# Mutating a nanobody against a Pseudomonas AraC family regulator

The starting design is a 124-residue nanobody that sits with all three CDR loops against an AraC family transcriptional regulator from Pseudomonas. The structures and binding effects described here come from computation, and none has been measured.

Target sequence: MENEHQDSAQRSAPAVTGGLAPWRLELVKQQILTDLSKKISVPELAQSCALSRSHFSRAFKRSTGMSPQDWIRHQRIAQAQQLIQHSSLTLTQISAECGFFDQAHFSHMFTKTAGTNPAIWRFQALAAVVA

Starting nanobody: QVQLQESGGGLVQAGGSLRLSCAASGRTSSVFTMGWFRQAPGKEREFVAAVNYIQDFTYYADSVKGRFTISRDNAKNTVFLQMNSLKPEDTAVYYCAGRGRAGRLLRESSYDYWGKGTQVTVSS

Modelled complex:
């Protein structure tokens, strides 16, 4: 019954089929990146694109390669790594500045992304500078 | 400790262009975001534009979108603000700011380092 529509959906360089239009992706990235320390609501991100939450999440993953939650986490961990290397903030302060709910969750997510816990990572980063 | 110095301000006719520069010196590796704020006479200082080194992200106030472009030369620790299609409403002292912490990008209280400002005056 259903005809395959393989041809009419020729892929173009800037847009991925089933992904977010470039202007929607930019809008969402702006909403996320203006303040990583605050609570970021995936339903609100979807609403700003005039999309349902499920459609938004699938399209975002299509465009970026990861879910909105994972993408936000990666940005927060990247920020945390820079703060560890270039500031005198404690790990507790860095966790809060990067928008993690508590230090235990921060440590878990950091380890998942960076491969070691934040304390060991900080020690290794400091030892590399001294060496 | 980071020091910021703006340059490139001046007087320009409405519809004209200016390019502001902000040179950073000191421990510049501790700066993750550079931004521009402006303060018109009798008004509060307001956000104009910012660039984030970590996420390679730029953001603009609605009042300047499409007219202003922020860019960065990481090798020179310099941030630029290209201002096109200038309006009398753009008249203000423009401040360069740098941020070494996470926080609200749009709030001046989240920025740790500030330049002394450069005057931009747009005549009608």

Numbering runs sequentially along each chain, with no antibody scheme applied. In CDR1, Ser30 and Phe32 meet the target's His86, with Phe32 also reaching Gln82 and Leu83. In CDR2, Ile54 rests on the target's Ala78, Gln79 and Gln82, Gln55 lies between its Leu33 and Gln75, and Phe57 and Tyr59 cover the helix around its Gln30 and Thr34.

In CDR3, Ala102 touches the target's Gln79 and Glu97, Arg104 forms a salt bridge with its Asp35, and Leu105 makes a backbone-to-backbone hydrogen bond with its Thr34. Every mutation is in the nanobody, and each mutant is compared with its parent, the best design up to that point.

## Phe57→Leu and Gly103→Asn

Against the target, this double mutant is predicted to perform far worse than the parent. Phe57 lies across the target's Gln30, Leu33 and Thr34, while Gly103 only grazes its Thr34, Asp35, Ser37 and Glu97. The mutant has no reliable pose. Leucine removes a flat ring and asparagine adds bulk, but their effects cannot be separated here.

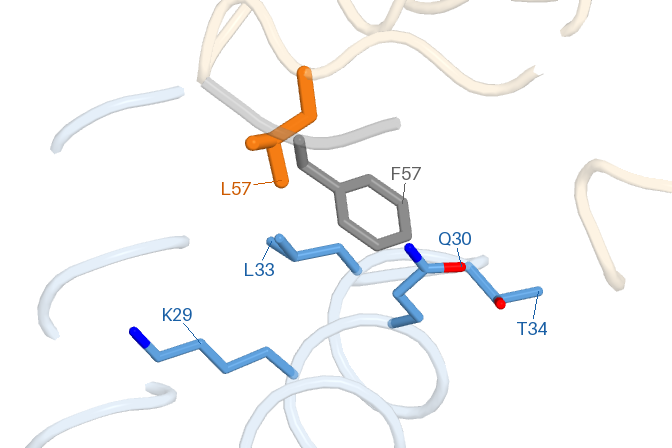
Phe57→Leu beside the target's Lys29, Gln30, Leu33 and Thr34, with the old side chain gray, the new one orange and target residues blue. Dashes in these pictures mark polar contacts in a single prediction; only those that persist from model to model count as bonds in the text.

## Gln55→Tyr

After Gln55→Tyr, the binder is predicted to bind much more loosely. Gln55 rests against the target's Leu33 and hydrogen-bonds to the backbone of its Gln75. With tyrosine, no convincing placement emerges. A rigid ring may not fit where a slender, flexible amide does.

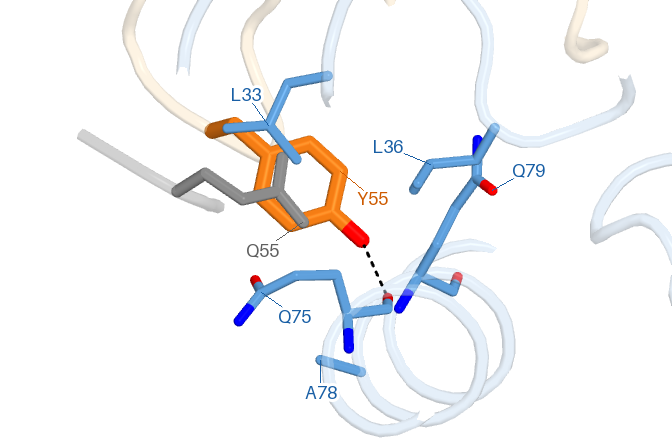
Gln55→Tyr with the target's Leu33, Leu36, Gln75, Ala78 and Gln79.

## Ala102→Glu

Ala102→Glu pushes predicted binding sharply downward. Alanine sits against the target's Gln79 and Glu97, so glutamate would bring one negative charge up to another. Repulsion is a reasonable inference, although the mutant's pose is too uncertain to show it.

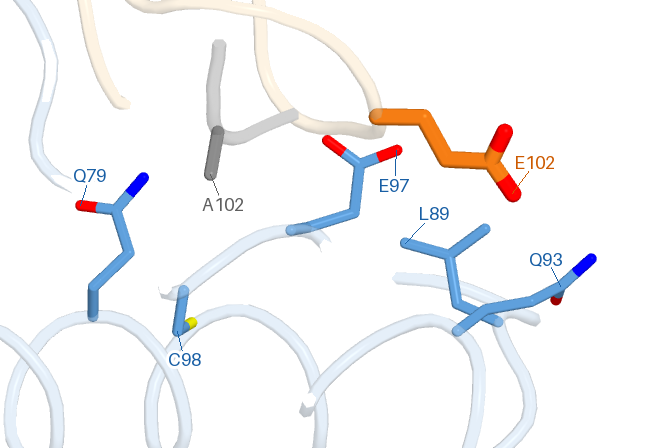
Ala102→Glu, overlaid on the parent's pose, near the target's Gln79, Leu89, Gln93, Glu97 and Cys98.

## Ala102→Pro

The Ala102→Pro mutant is predicted to perform on par with the parent. Proline keeps alanine's contacts with the target's Gln79 and Glu97 and also reaches Leu83. Nearby, the binder's Arg101 gains a salt bridge to the target's Glu97, and Arg104 a backbone hydrogen bond with its Thr34. A compact nonpolar residue seems acceptable, but extra contacts need not bring a gain, and Ala102 stays.

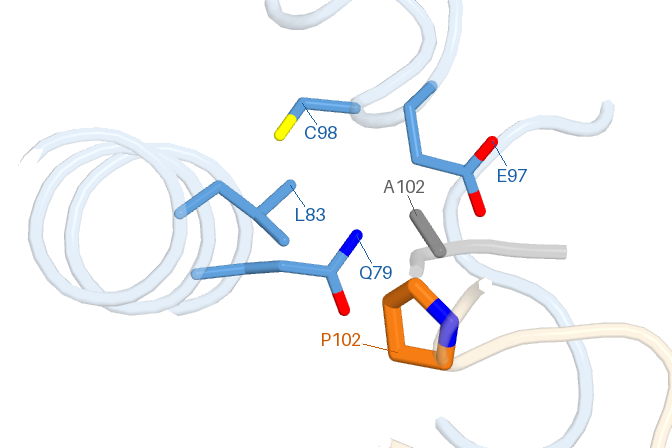
Ala102→Pro with the target's Gln79, Leu83, Glu97 and Cys98.

## Tyr59→Pro

With Tyr59→Pro, the binder is expected to bind more loosely. Tyrosine covers the target's Gln30 and Thr34, whereas proline only brushes Gln30. The binder's Leu106 picks up Thr34, apparently without making up for the missing ring. Proline also lacks a backbone NH and may disturb the local strand.

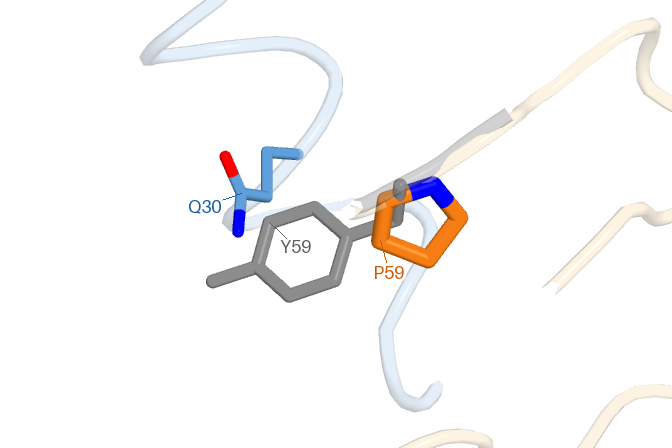
Tyr59→Pro near the target's Gln30, with the parent overlaid on the mutant's pose.

## Phe57→Tyr

Phe57→Tyr moves predicted binding downward. The ring still meets the target's Gln30 and Leu33 but loses Thr34. The only chemical difference is a hydroxyl, which may be costly to bury or may nudge the ring out of place.

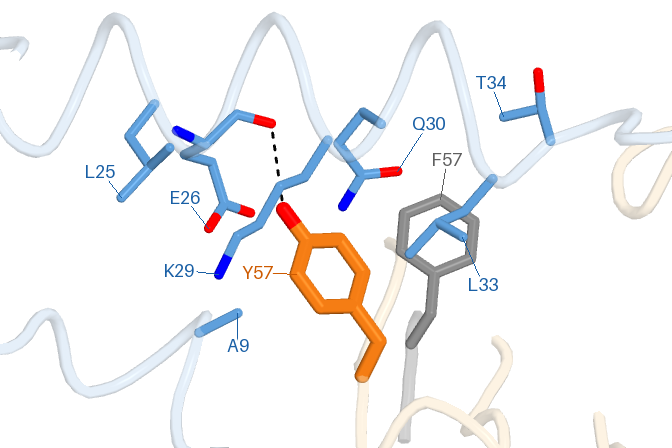
Phe57→Tyr among target residues including Glu26, Lys29, Gln30, Leu33 and Thr34.

## Gly100→Ala

Against the target, the Gly100→Ala mutant is expected to outperform the parent. Glycine makes only a glancing contact with the target's Leu83, and alanine has no persistent target contact, so direct contacts do not explain the gain. Alanine allows fewer backbone conformations and may steady CDR3. This mutant becomes the parent.

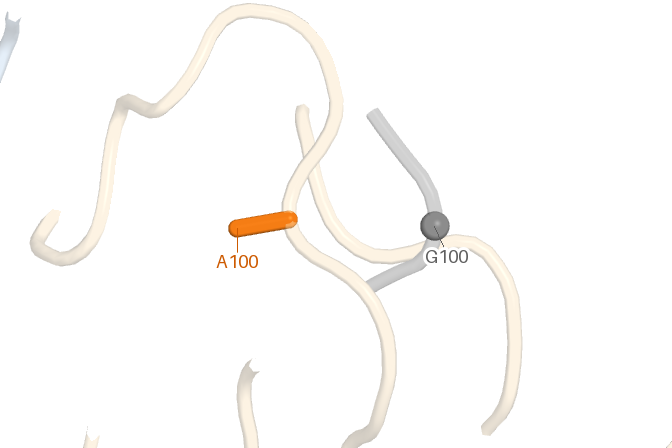
Gly100→Ala, with the parent overlaid on the mutant's pose and no target residue near enough to draw.

## Phe57→Tyr and Gly103→Leu

After these two mutations, the binder is predicted to bind far more loosely. In the parent, Phe57 covers the target's Gln30, Leu33 and Thr34, and Gly103 skims its Leu33 to Leu36 stretch and Gln79. The mutant cannot be placed with confidence. Leucine may crowd that spot, but the tyrosine could also be responsible.

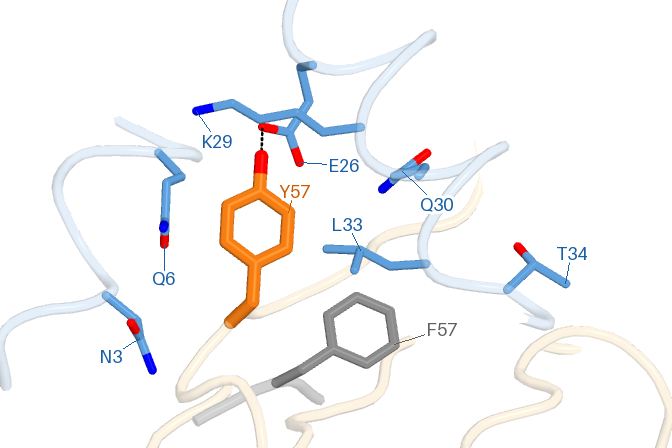
Phe57→Tyr in the double mutant, among target residues including Glu26, Lys29, Gln30, Leu33 and Thr34.

## Phe57→Tyr in the Ala100 parent

On its own, Phe57→Tyr drives predicted binding steeply downward. The ring keeps the target's Gln30 and Leu33, leaves Thr34, and reaches Lys29 and Glu26, hydrogen-bonding to the latter. Meanwhile, the binder's Gln55 loses its hydrogen bond to the target's Gln75 backbone. The new bond evidently does not pay for the rearrangement. Since tyrosine alone does this much harm, the preceding double mutant says little about Leu103.

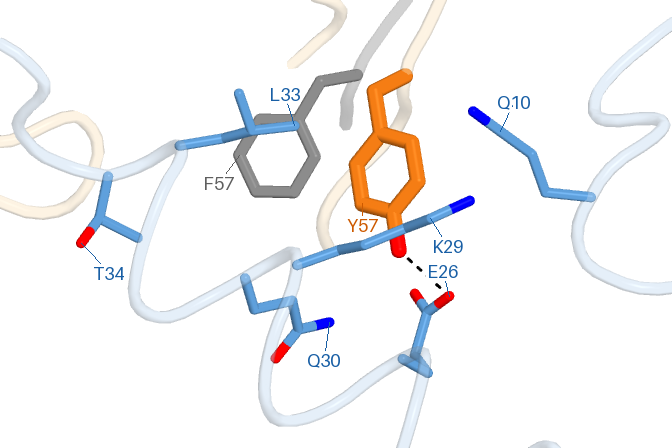
Phe57→Tyr with the target's Gln10, Glu26, Lys29, Gln30, Leu33 and Thr34.

## Leu105→Val

The Leu105→Val mutant is predicted to perform better than the parent. Like leucine, valine rests on the target's Thr34 and keeps the backbone hydrogen bond to it. Its shorter, β-branched side chain favors an extended backbone, which may suit that pairing.

Other contacts shift too. The binder's Ser29 gains a hydrogen bond to the target's His86, Phe57 extends to the target's Glu26 and Lys29, and both Phe57 and Tyr59 leave Thr34. Losing Thr34 therefore cannot by itself explain the Tyr57 results. Val105 is carried forward.

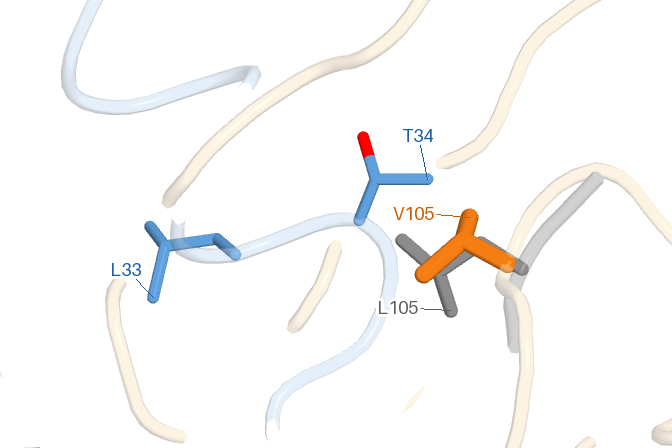
Leu105→Val beside the target's Leu33 and Thr34.

## Ile54→Phe

After Ile54→Phe, the binder is expected to bind much more weakly. Isoleucine nestles against Ala78, Gln79 and Gln82 on a target helix, and phenylalanine yields no dependable pose. Both are hydrophobic, so the larger, flatter shape is the probable problem.

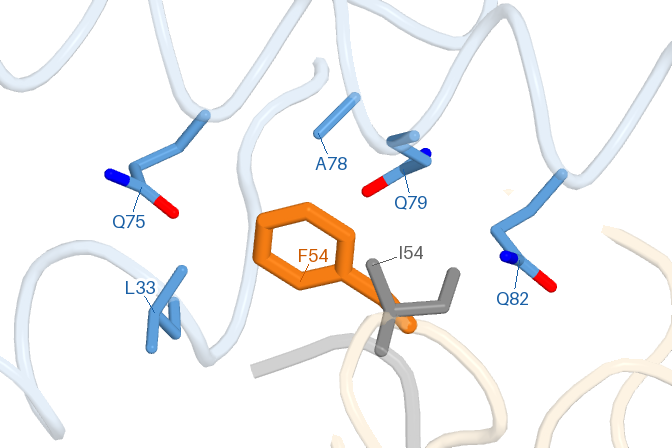
Ile54→Phe with the target's Leu33, Gln75, Ala78, Gln79 and Gln82.

## Leu106→Glu

Leu106→Glu lowers predicted binding. Either side chain only brushes the target's Thr34, so the contacts offer no explanation. The new charge may be unwelcome near the target's Asp35, or leucine may help support the loop.

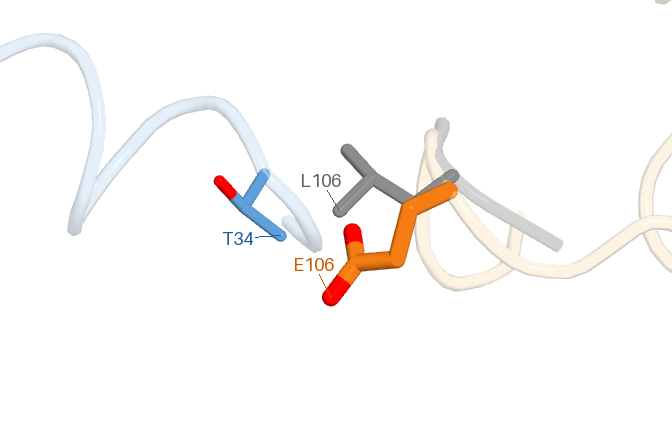
Leu106→Glu near the target's Thr34.

## Gln55→His

Against the target, the Gln55→His mutant is predicted to fare far worse than the parent. In this parent, Gln55 simply leans on the target's Leu33, without the earlier hydrogen bond to Gln75. Histidine, like tyrosine, leaves the pose unresolved. Together they suggest that a ring fits poorly here, even a polar one.

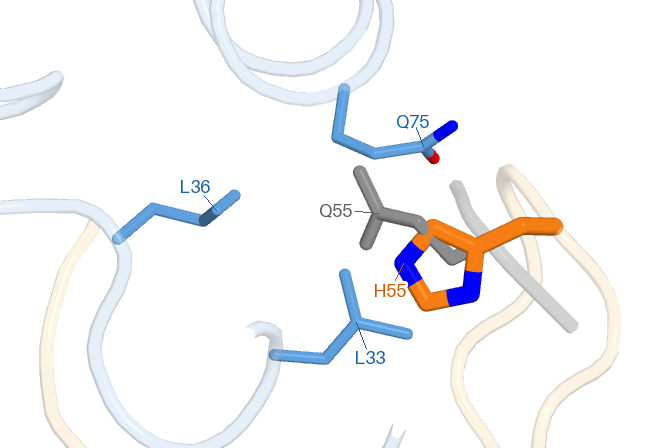
Gln55→His with the target's Leu33, Leu36 and Gln75.

## Tyr59→Phe and Ala102→Val

After this pair of mutations, the binder is predicted to bind more tightly. Phe59 gives up tyrosine's hydrogen bond to the backbone of the target's Leu33, keeps contact with Gln30 and Leu33, and adds Thr34. Val102 retains alanine's contact and backbone hydrogen bond with the target's Glu97, and extends to its Leu36, Ser37 and Gln79.

Both changes plausibly improve nonpolar packing, but neither is tested alone, so the credit stays with the pair. Both enter the parent.

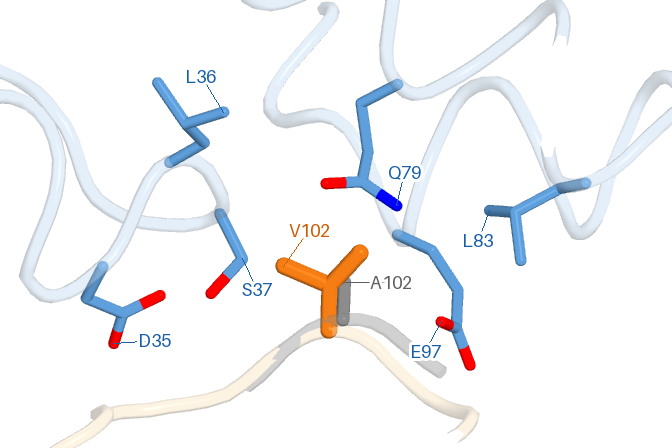
Ala102→Val in the double mutant, with the target's Asp35, Leu36, Ser37, Gln79, Leu83 and Glu97.

## Phe32→Leu and Arg101→His

Together, these mutations push predicted binding far downward. Phe32 contacts the target's Gln79 and Gln82, while Leu32 contacts Gln82 and Leu83. Arg101 lies against the target's Leu89 and forms a salt bridge with Glu97, whereas the shorter, mostly neutral histidine hardly reaches Glu97. The lost bridge is a natural suspect, though the leucine may contribute.

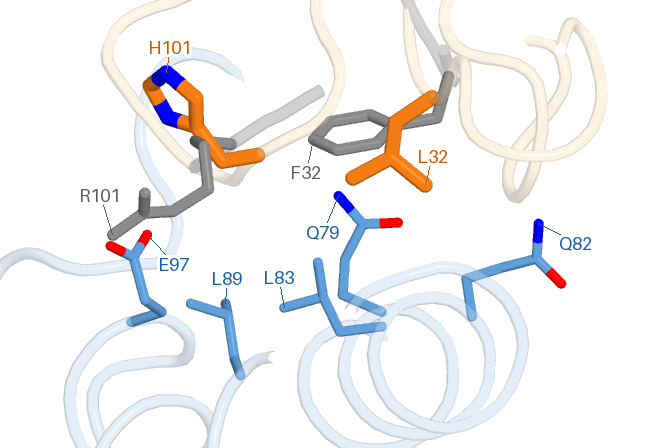
Phe32→Leu and Arg101→His with the target's Gln79, Gln82, Leu83, Leu89 and Glu97.

## Ser29→Arg

The Ser29→Arg mutant is expected to perform about as well as the parent. Both residues touch the target's His86 and use their backbone to hydrogen-bond to its Gln82. That bond needs no particular side chain, which may explain the tolerance. Ser29 stays.

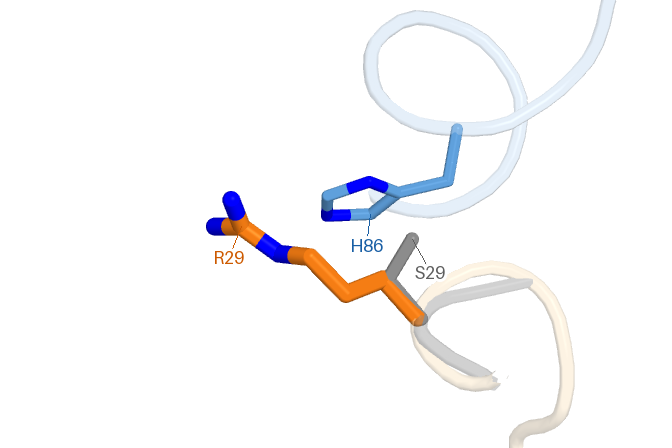
Ser29→Arg beside the target's His86.

## Gly103→Asn

After Gly103→Asn, the binder is expected to bind far more loosely. Glycine just skims the target's Thr34 and Asp35, while asparagine presses on Asp35 and hydrogen-bonds to Ser37 and Glu97. The binder's Arg104 also gains a salt bridge to the target's Asp35 and a backbone bond with its Thr34.

There are losses, however: Val102 leaves the target's Ser37, Phe32 trades its Gln79 for His86, and Ser29 loses the bond to its Gln82. Making room for a side chain may shift the whole binder. Asparagine might likewise account for the earlier double mutant containing Leu57.

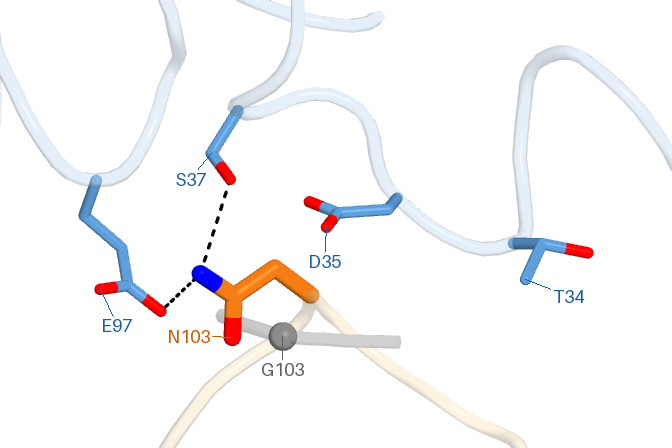
Gly103→Asn with the target's Thr34, Asp35, Ser37 and Glu97.

## Arg101→Leu

Arg101→Leu sends predicted binding sharply downward. Leucine still touches the target's Glu97 but loses the salt bridge and the Leu89 contact. The binder's Arg99 takes over the bridge, and Arg104 gains a backbone bond with the target's Thr34. In CDR1, Ser29 leaves the target's Gln82 and His86, and Phe32 swaps Gln79 for His86. As with histidine, the inference is that a long, positive side chain matters at position 101, and a bridge from elsewhere is no substitute.

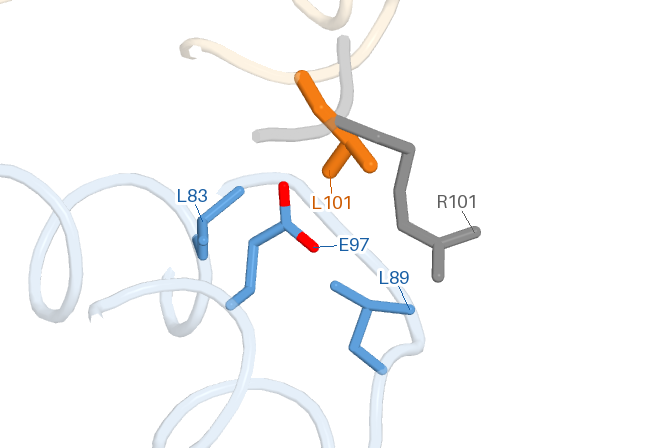
Arg101→Leu with the target's Leu83, Leu89 and Glu97.

## The resulting design

The best design overall carries Tyr59→Phe, Gly100→Ala, Ala102→Val and Leu105→Val. It is predicted to bind far better than the starting nanobody, with a confidently modelled interface.

Final nanobody: QVQLQESGGGLVQAGGSLRLSCAASGRTSSVFTMGWFRQAPGKEREFVAAVNYIQDFTFYADSVKGRFTISRDNAKNTVFLQMNSLKPEDTAVYYCAGRARVGRVLRESSYDYWGKGTQVTVSS

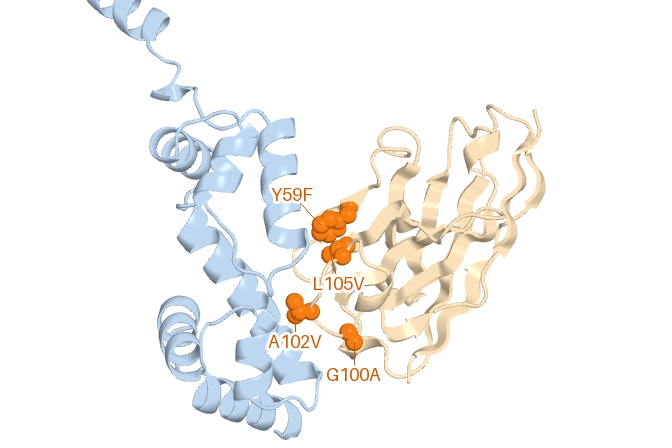
The whole final complex, with the target pale blue, the binder pale orange and the side chains that differ from the start as orange spheres.

## What this target wants from a binder

Along the target's helix from Glu26 to Thr34, the predictions favor aromatic rings at binder positions 57 and 59, with phenylalanine preferred to tyrosine at 57. Beside them, they favor a branched aliphatic Ile54 against the target's Ala78, Gln79 and Gln82, and a flexible Gln55 against its Leu33. In CDR1, Phe32 and the backbone of residue 29 hold the region around the target's Gln82, and position 29 accepts serine or arginine.

In CDR3, the predictions favor Arg101 for the target's Glu97 and Leu89, a compact nonpolar residue at 102, and glycine at 103. Arg104 rests on the target's Asp35, and Val105 pairs its backbone with the target's Thr34. Alanine is preferred to glycine at 100, despite making no steady contact.

The predictions argue against rings at 54 or 55, proline at 59, glutamate at 102 or 106, asparagine at 103, and giving up Arg101. Overall, they favor small adjustments to shape, and a new hydrogen bond is no guarantee of a gain.